Researcher: The site on this amino acid-binding protein from Clostridia poses a mixed chemical problem: its strands carry aromatic and aliphatic side chains among polar and charged ones. A nanobody has to cover the greasy parts while accommodating groups that prefer water.

The target sequence is: MAVKQISVFLENKQGRLIAVTECLAKHQINIHALSAADTADFGILRLIVDQPDTALRVLREHDFTVLETEVLVVRVEDRPGGLNDILKILISANINVDYIYAFYNMDQATALNIIKVDNMAAATAALTDAGISLLEDKDFDRV

The starting nanobody is: QVQLQESGGGLVQAGGSLRLSCAASGNSFNDEFMGWYRQAPGKEREFVAAIVLGIKTVYADSVKGRFTISRDNAKNTVYLQMNSLKPEDTAVYYCASRLPRYWGQGTQVTVSS

Modelled complex:
């Protein structure tokens, strides 16, 4: 199962980042996780939000360049080796990980890891066969 | 297995043109980032051009107006059209996919005066 990620182009990261978050706030869209991919003179902001289809539409209406991408979201217990166990499963299945980012819920002592892989179907099967719980879009729309 | 294969390099006189190709196989044809870097002898690898989020083009100041990046989704290929070439454009040109970057093997471009 896959979760929708929204990626946003940031030419001038400082001024454009605030504009992105203001646009999302104005439309009552909650950001659950974010990551910035840094390059020379531009950035890419990766977002997990509670209303991905709405976010895509409103950001485009405000002249942002945006892309929707499918990612895996894995609940990882807050213990030594929790993430390593996930990575071992993916490596054993010959699945390349493009990037990972996370957010941590202190109240639930859990971390959600957002993982972009080169083969979504194979990664989903490998993790599911190993008993790993994968989140879906509906797990984020409780806001 | 991600593979990027550059081609189209060679020797060209100053003022001339070359078109580089980067054929991507597997999942290496990436909508988030496809780009070109170059490395001259004794220098660090430097950014040249990229297509970001499948549509947004970005260029280093040193090549703006002379180089054009494009992509052909049907062929999983990215191109770098290099016009008005200068001797300082001499370098090995590398294709890069995604962020963090995955690199091709490179193609030599030599611009003679």

Modeller: Every structure and binding effect here comes from a computer prediction, with nothing measured. Numbering runs sequentially along each chain rather than by an antibody scheme. At the start, the binder's CDR2 lies against target Phe9, Phe42, Ile44 and Thr65, while CDR1 and CDR3 also reach target Arg46, Asp98 and Asp118.

Researcher: What happens with lysine in place of the binder's Glu32, in CDR1?

Modeller: Predicted affinity falls sharply. Glu32 rests against target Ile44 and forms a salt bridge with Arg46. Lysine would put like charges together, a likely cause, although the mutant cannot be placed reliably enough to describe its contacts.

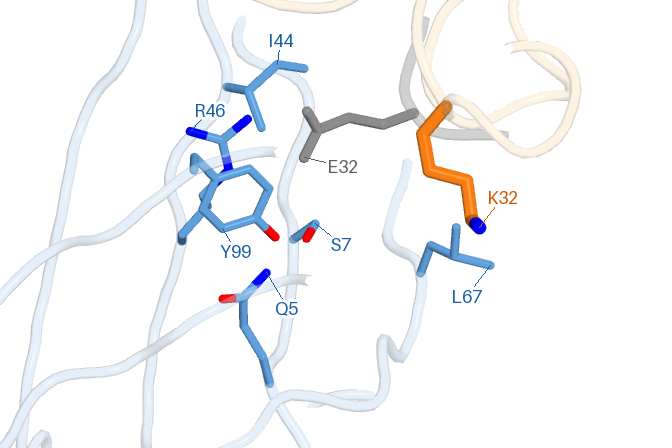
Lysine in place of Glu32 near target Ile44 and Arg46, with the old side chain gray, the new one orange and target residues blue. Only one of the repeated predictions is pictured each time, with dashes for its possible hydrogen bonds; some don't hold up in repeat predictions, and the text doesn't count them.

Researcher: And lysine in place of Arg98, in CDR3?

Modeller: That is predicted to strengthen binding, and the mutant becomes the baseline, the design on which further replacements are made and judged. Both side chains lie against target Asp98 and form a salt bridge with it, so the contacts do not explain the gain.

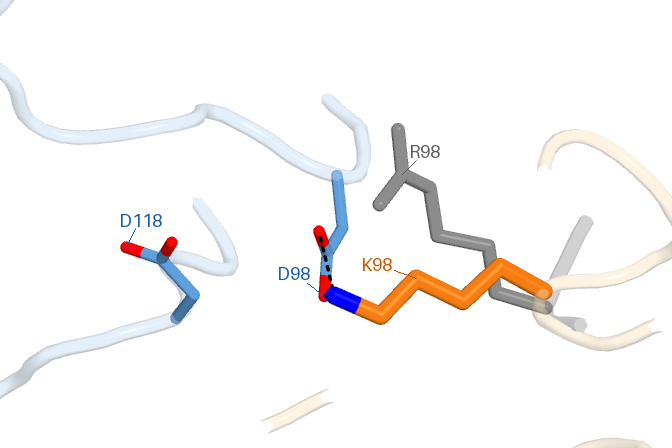
Lysine in place of Arg98, with target Asp98 and Asp118.

Researcher: What about leucine in place of Lys56 in CDR2, with isoleucine in place of Leu99 in CDR3?

Modeller: The calculation strongly disfavors the pair. Leu56 keeps lysine's contact with target Phe9 but loses Thr65. Ile99 stays on target Ile44, leaves Phe42 and makes a backbone hydrogen bond to Arg46. Elsewhere, binder Glu32 gains a hydrogen bond to target Ser7, while binder Arg101 loses one to the backbone of target Val97. Either replacement could be responsible.

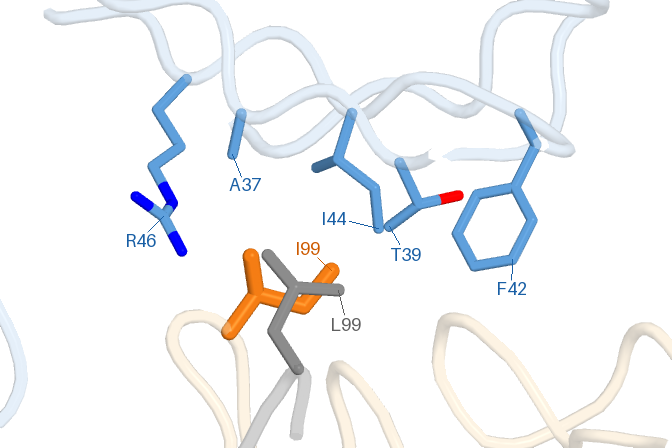
Isoleucine in place of Leu99, with target Phe42, Ile44 and Arg46.

Researcher: How does phenylalanine in place of Ile55, in CDR2, fare?

Modeller: It is predicted to weaken binding. The ring touches target Thr65, as isoleucine does, and finds no new partner, while binder Val52 loses contact with target Ile44. The extra bulk may disturb how the loop sits.

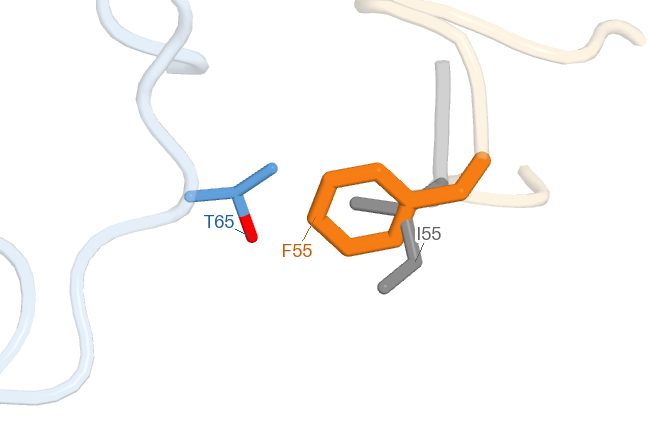
Phenylalanine in place of Ile55, beside target Thr65.

Researcher: Suppose CDR2 has histidine in place of Leu53 and arginine in place of Lys56.

Modeller: Predicted affinity drops steeply. Leu53 nestles among target Ser7, Val8, Phe9, Ile44, Thr65, Val66 and Leu67. Histidine keeps most of these neighbors and hydrogen-bonds to the backbone of Ser7 and Phe9. Arg56 stays on target Phe9, adding a salt bridge to Glu11 and a hydrogen bond to Thr65. Among other shifts, binder Leu99 leaves target Phe42, and binder Arg101 loses its bond to target Val97. The new polar bonds may not repay the cost of stripping water from histidine, but neither replacement is isolated.

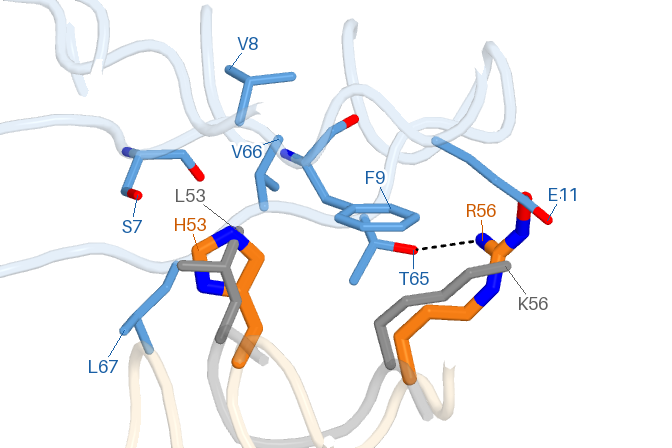
Histidine in place of Leu53 and arginine in place of Lys56, with target Ser7, Phe9, Glu11 and Thr65.

Researcher: What of phenylalanine in place of Lys56, with leucine in place of Arg101 in CDR3?

Modeller: This mutant is predicted to bind much more weakly. Phe56 retains target Phe9 but not Thr65. Arg101 hydrogen-bonds to the target backbone at Val97 and Asp98, whereas leucine, whose side chain has no donor, makes no lasting contact. A new contact between binder framework Phe47 and target Phe42 evidently does not compensate.

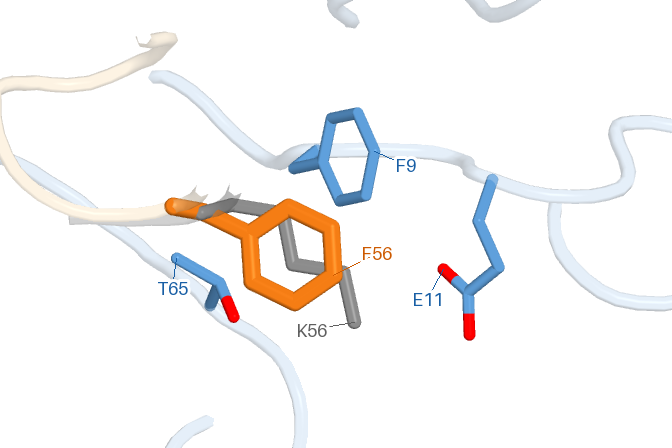
Phenylalanine in place of Lys56, with target Phe9, Glu11 and Thr65.

Researcher: And glutamate in place of Ile55, again with phenylalanine in place of Lys56?

Modeller: It is heavily disfavored by the calculation. Both original residues touch target Thr65, and neither new one does: Glu55 has no stable partner, and Phe56 meets only target Phe9. Uncovering Thr65 may matter, as may making the loop more negative near target Glu11.

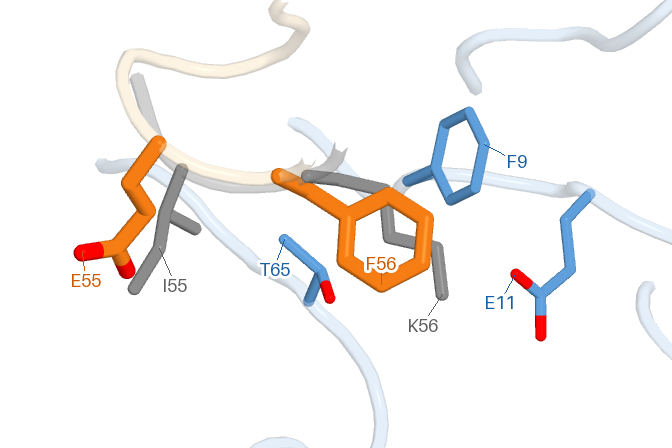
Glutamate in place of Ile55 and phenylalanine in place of Lys56, with target Phe9, Glu11 and Thr65.

Researcher: What does methionine in place of Leu53 do?

Modeller: Predicted affinity falls. Methionine reaches the same target residues except Val66, but binder Val52 loses target Ile44 and binder Val58 loses target Phe42. Binder Glu32 does gain a hydrogen bond to target Ser7. The longer chain, though hydrophobic, seems to fit at its neighbors' expense.

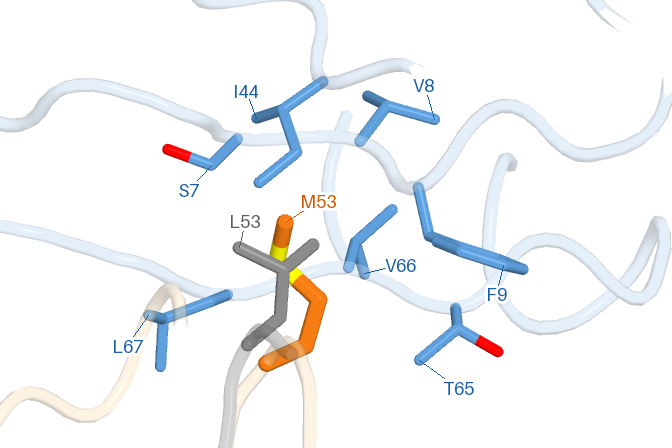
Methionine in place of Leu53, with target Phe9, Ile44, Val66 and Leu67.

Researcher: How about glycine in place of Leu99?

Modeller: The calculation disfavors it. Leucine covers target Phe42 and Ile44, and glycine, lacking a side chain, keeps no consistent contact. Lost hydrophobic burial is the likely reason, perhaps with added loop flexibility.

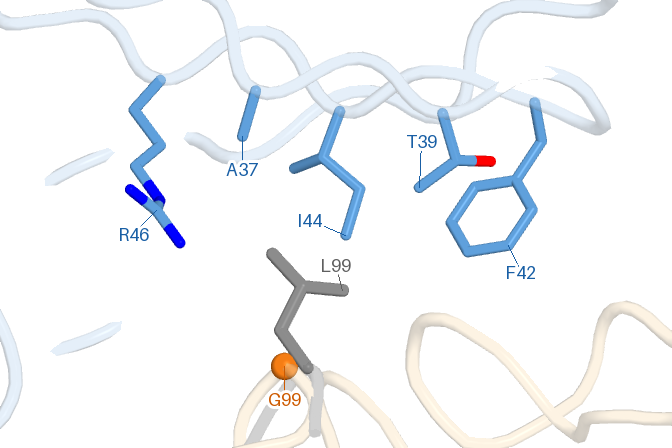
Glycine in place of Leu99, with target Phe42, Ile44 and Arg46.

Researcher: And tryptophan in place of Phe33, in CDR1?

Modeller: Binding is predicted to weaken. Either ring lies against target Phe42, and the larger one gains no further partner. The contacts alone do not show why it does worse.

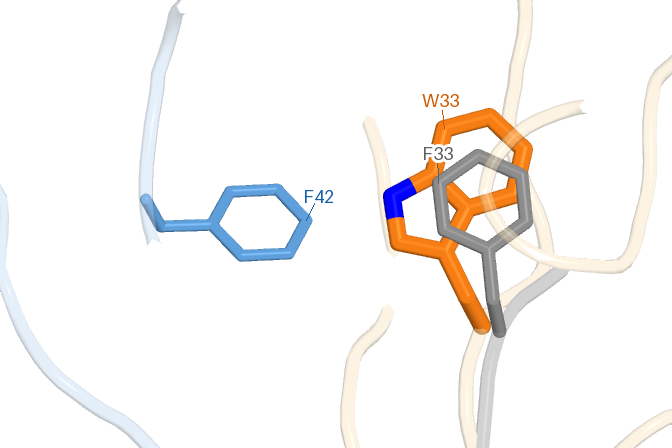
Tryptophan in place of Phe33, beside target Phe42.

Researcher: Consider arginine in place of Asn27 in CDR1, with tyrosine in place of Lys98.

Modeller: Together they lower predicted affinity. Arg27 touches target Asp118 as asparagine does, without forming a salt bridge. Tyr98 stays against target Asp98 but trades lysine's salt bridge for a hydrogen bond, and binder Phe47 picks up target Phe42. The trade may cost something that Arg27 does not repay, though their effects cannot be separated.

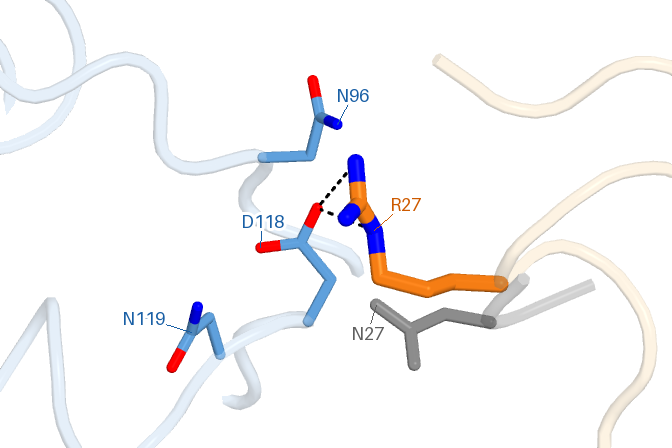
Arginine in place of Asn27, with target Asn96, Asp118 and Asn119.

Researcher: What follows from phenylalanine in place of Lys56 and asparagine in place of Lys98?

Modeller: A large fall in predicted affinity. Here Phe56 settles on nothing, giving up target Phe9 and Thr65. The short, neutral Asn98 only grazes target Asp98, and the salt bridge is gone. Loosening two loops at once plausibly explains the size of the loss.

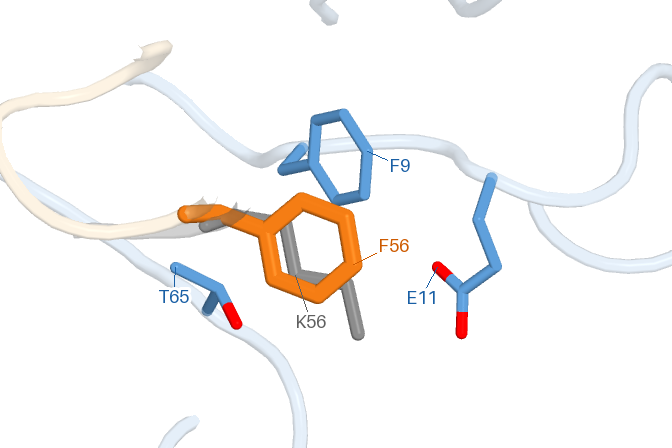
Phenylalanine in place of Lys56, shown with target Phe9, Glu11 and Thr65.

Researcher: What about phenylalanine in place of Leu53?

Modeller: It is disfavored by the calculation. The ring keeps all of leucine's partners, but binder Val52 comes off target Ile44, as it does with methionine. This suggests that a larger residue here interferes with adjacent packing.

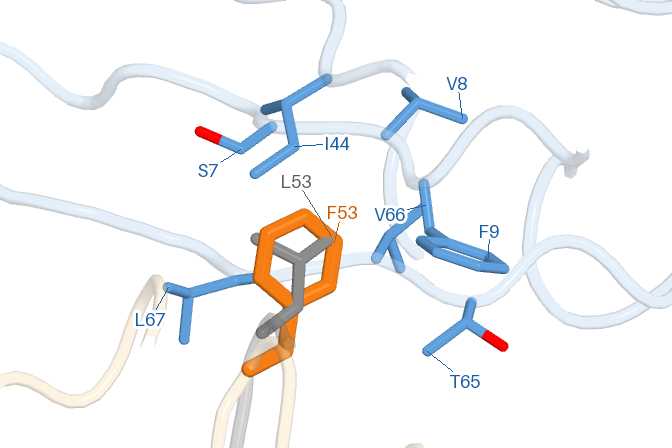
Phenylalanine in place of Leu53, with target Val8, Phe9, Ile44 and Leu67.

Researcher: And alanine in place of Leu53, with phenylalanine in place of Tyr102 in CDR3?

Modeller: That is predicted to weaken binding greatly. Of leucine's partners, alanine retains only target Phe9, and the nanobody shifts position. Binder Val52 loses target Ile44, while binder Lys56 and Val58 leave target Phe9, which binder Glu32 now touches. Neither residue at position 102 engages the target consistently, so the shortened side chain at 53 is the likelier cause, though that is an inference.

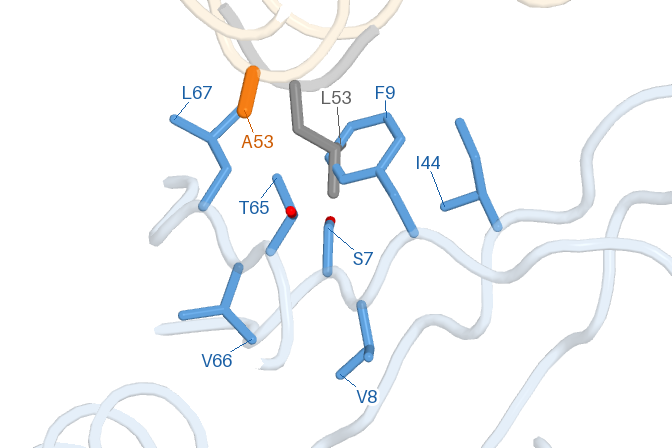
Alanine in place of Leu53, with target Phe9, Ile44, Thr65 and Leu67.

Researcher: How does tyrosine in place of Asn27 fare with histidine in place of Lys98?

Modeller: Predicted affinity rises, and both replacements enter the baseline. Where Asn27 touches only target Asp118, Tyr27 also lies against Asn96 and Asp98 and hydrogen-bonds to Asp98. Binder His98 remains against target Asp98 without the salt bridge. Tyrosine's broad ring and hydroxyl may suit this polar patch, but the gain belongs to the pair.

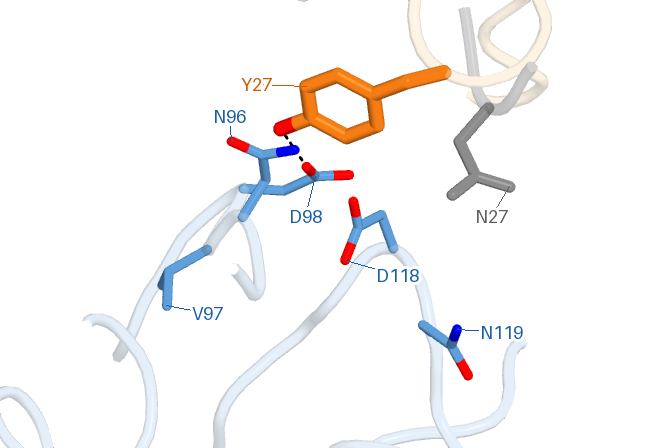
Tyrosine in place of Asn27, with target Asn96, Asp98 and Asp118.

Researcher: What if CDR1 has leucine in place of Asp31 and serine in place of Phe33?

Modeller: The calculation strongly disfavors that mutant. Asp31 only brushes target Leu67, and leucine adds merely glancing contacts with Asp98 and Lys116. Ser33 still meets target Phe42, but offers much less nonpolar surface than a ring. Binder Tyr27 loses target Asn96 and Asp118, binder Leu99 moves from target Phe42 to Ala37 and Thr39, and binder His98 reaches Phe42. Removing the ring may prompt this rearrangement, although Leu31 could contribute.

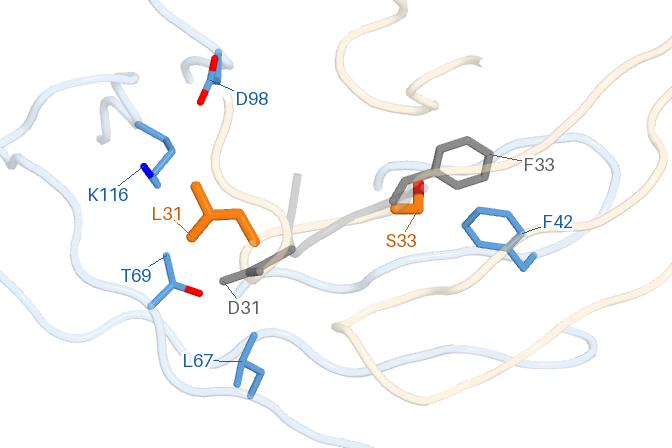
Leucine in place of Asp31 and serine in place of Phe33, with target Phe42, Leu67, Asp98 and Lys116.

Researcher: Which design comes out best overall?

Modeller: The one with tyrosine in place of Asn27 and histidine in place of the original Arg98, reached by way of lysine. It is predicted to bind more strongly than the start, and its interface is modelled with confidence.

Its sequence is: QVQLQESGGGLVQAGGSLRLSCAASGYSFNDEFMGWYRQAPGKEREFVAAIVLGIKTVYADSVKGRFTISRDNAKNTVYLQMNSLKPEDTAVYYCASHLPRYWGQGTQVTVSS

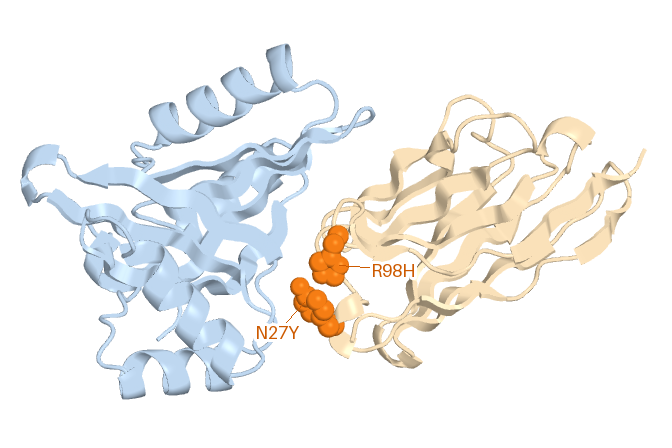
The final complex, with the target pale blue, the binder pale orange and side chains that differ from the start as orange spheres.

Researcher: What does this target want from a binder?

Modeller: The predictions favor a closely fitted hydrophobic center over target Phe9, Phe42 and Ile44, supplied by binder Phe33, Val52, Leu53, Val58 and Leu99, with Ile55 on target Thr65. Shape appears to matter as much as greasiness: leucine is preferred to methionine or phenylalanine at 53, and extra bulk at 33 or 55 is disfavored.

Around that center, they favor matched polar groups: binder Glu32 against target Arg46, binder Arg101 on the backbone of target Asp98, and binder Tyr27 with His98 around that same aspartate. Binder Lys56 touches target Phe9 and Thr65 and, in the final model, pairs with Glu11. Every mutant replacing it has much lower predicted affinity, though each carries a second replacement.

On these predictions, avoid reversing the charge at binder position 32 or removing the side chain at 99, and be wary of small or polar residues at 33 and 53. A new hydrogen bond or salt bridge is no assurance of higher predicted affinity when the surrounding fit changes.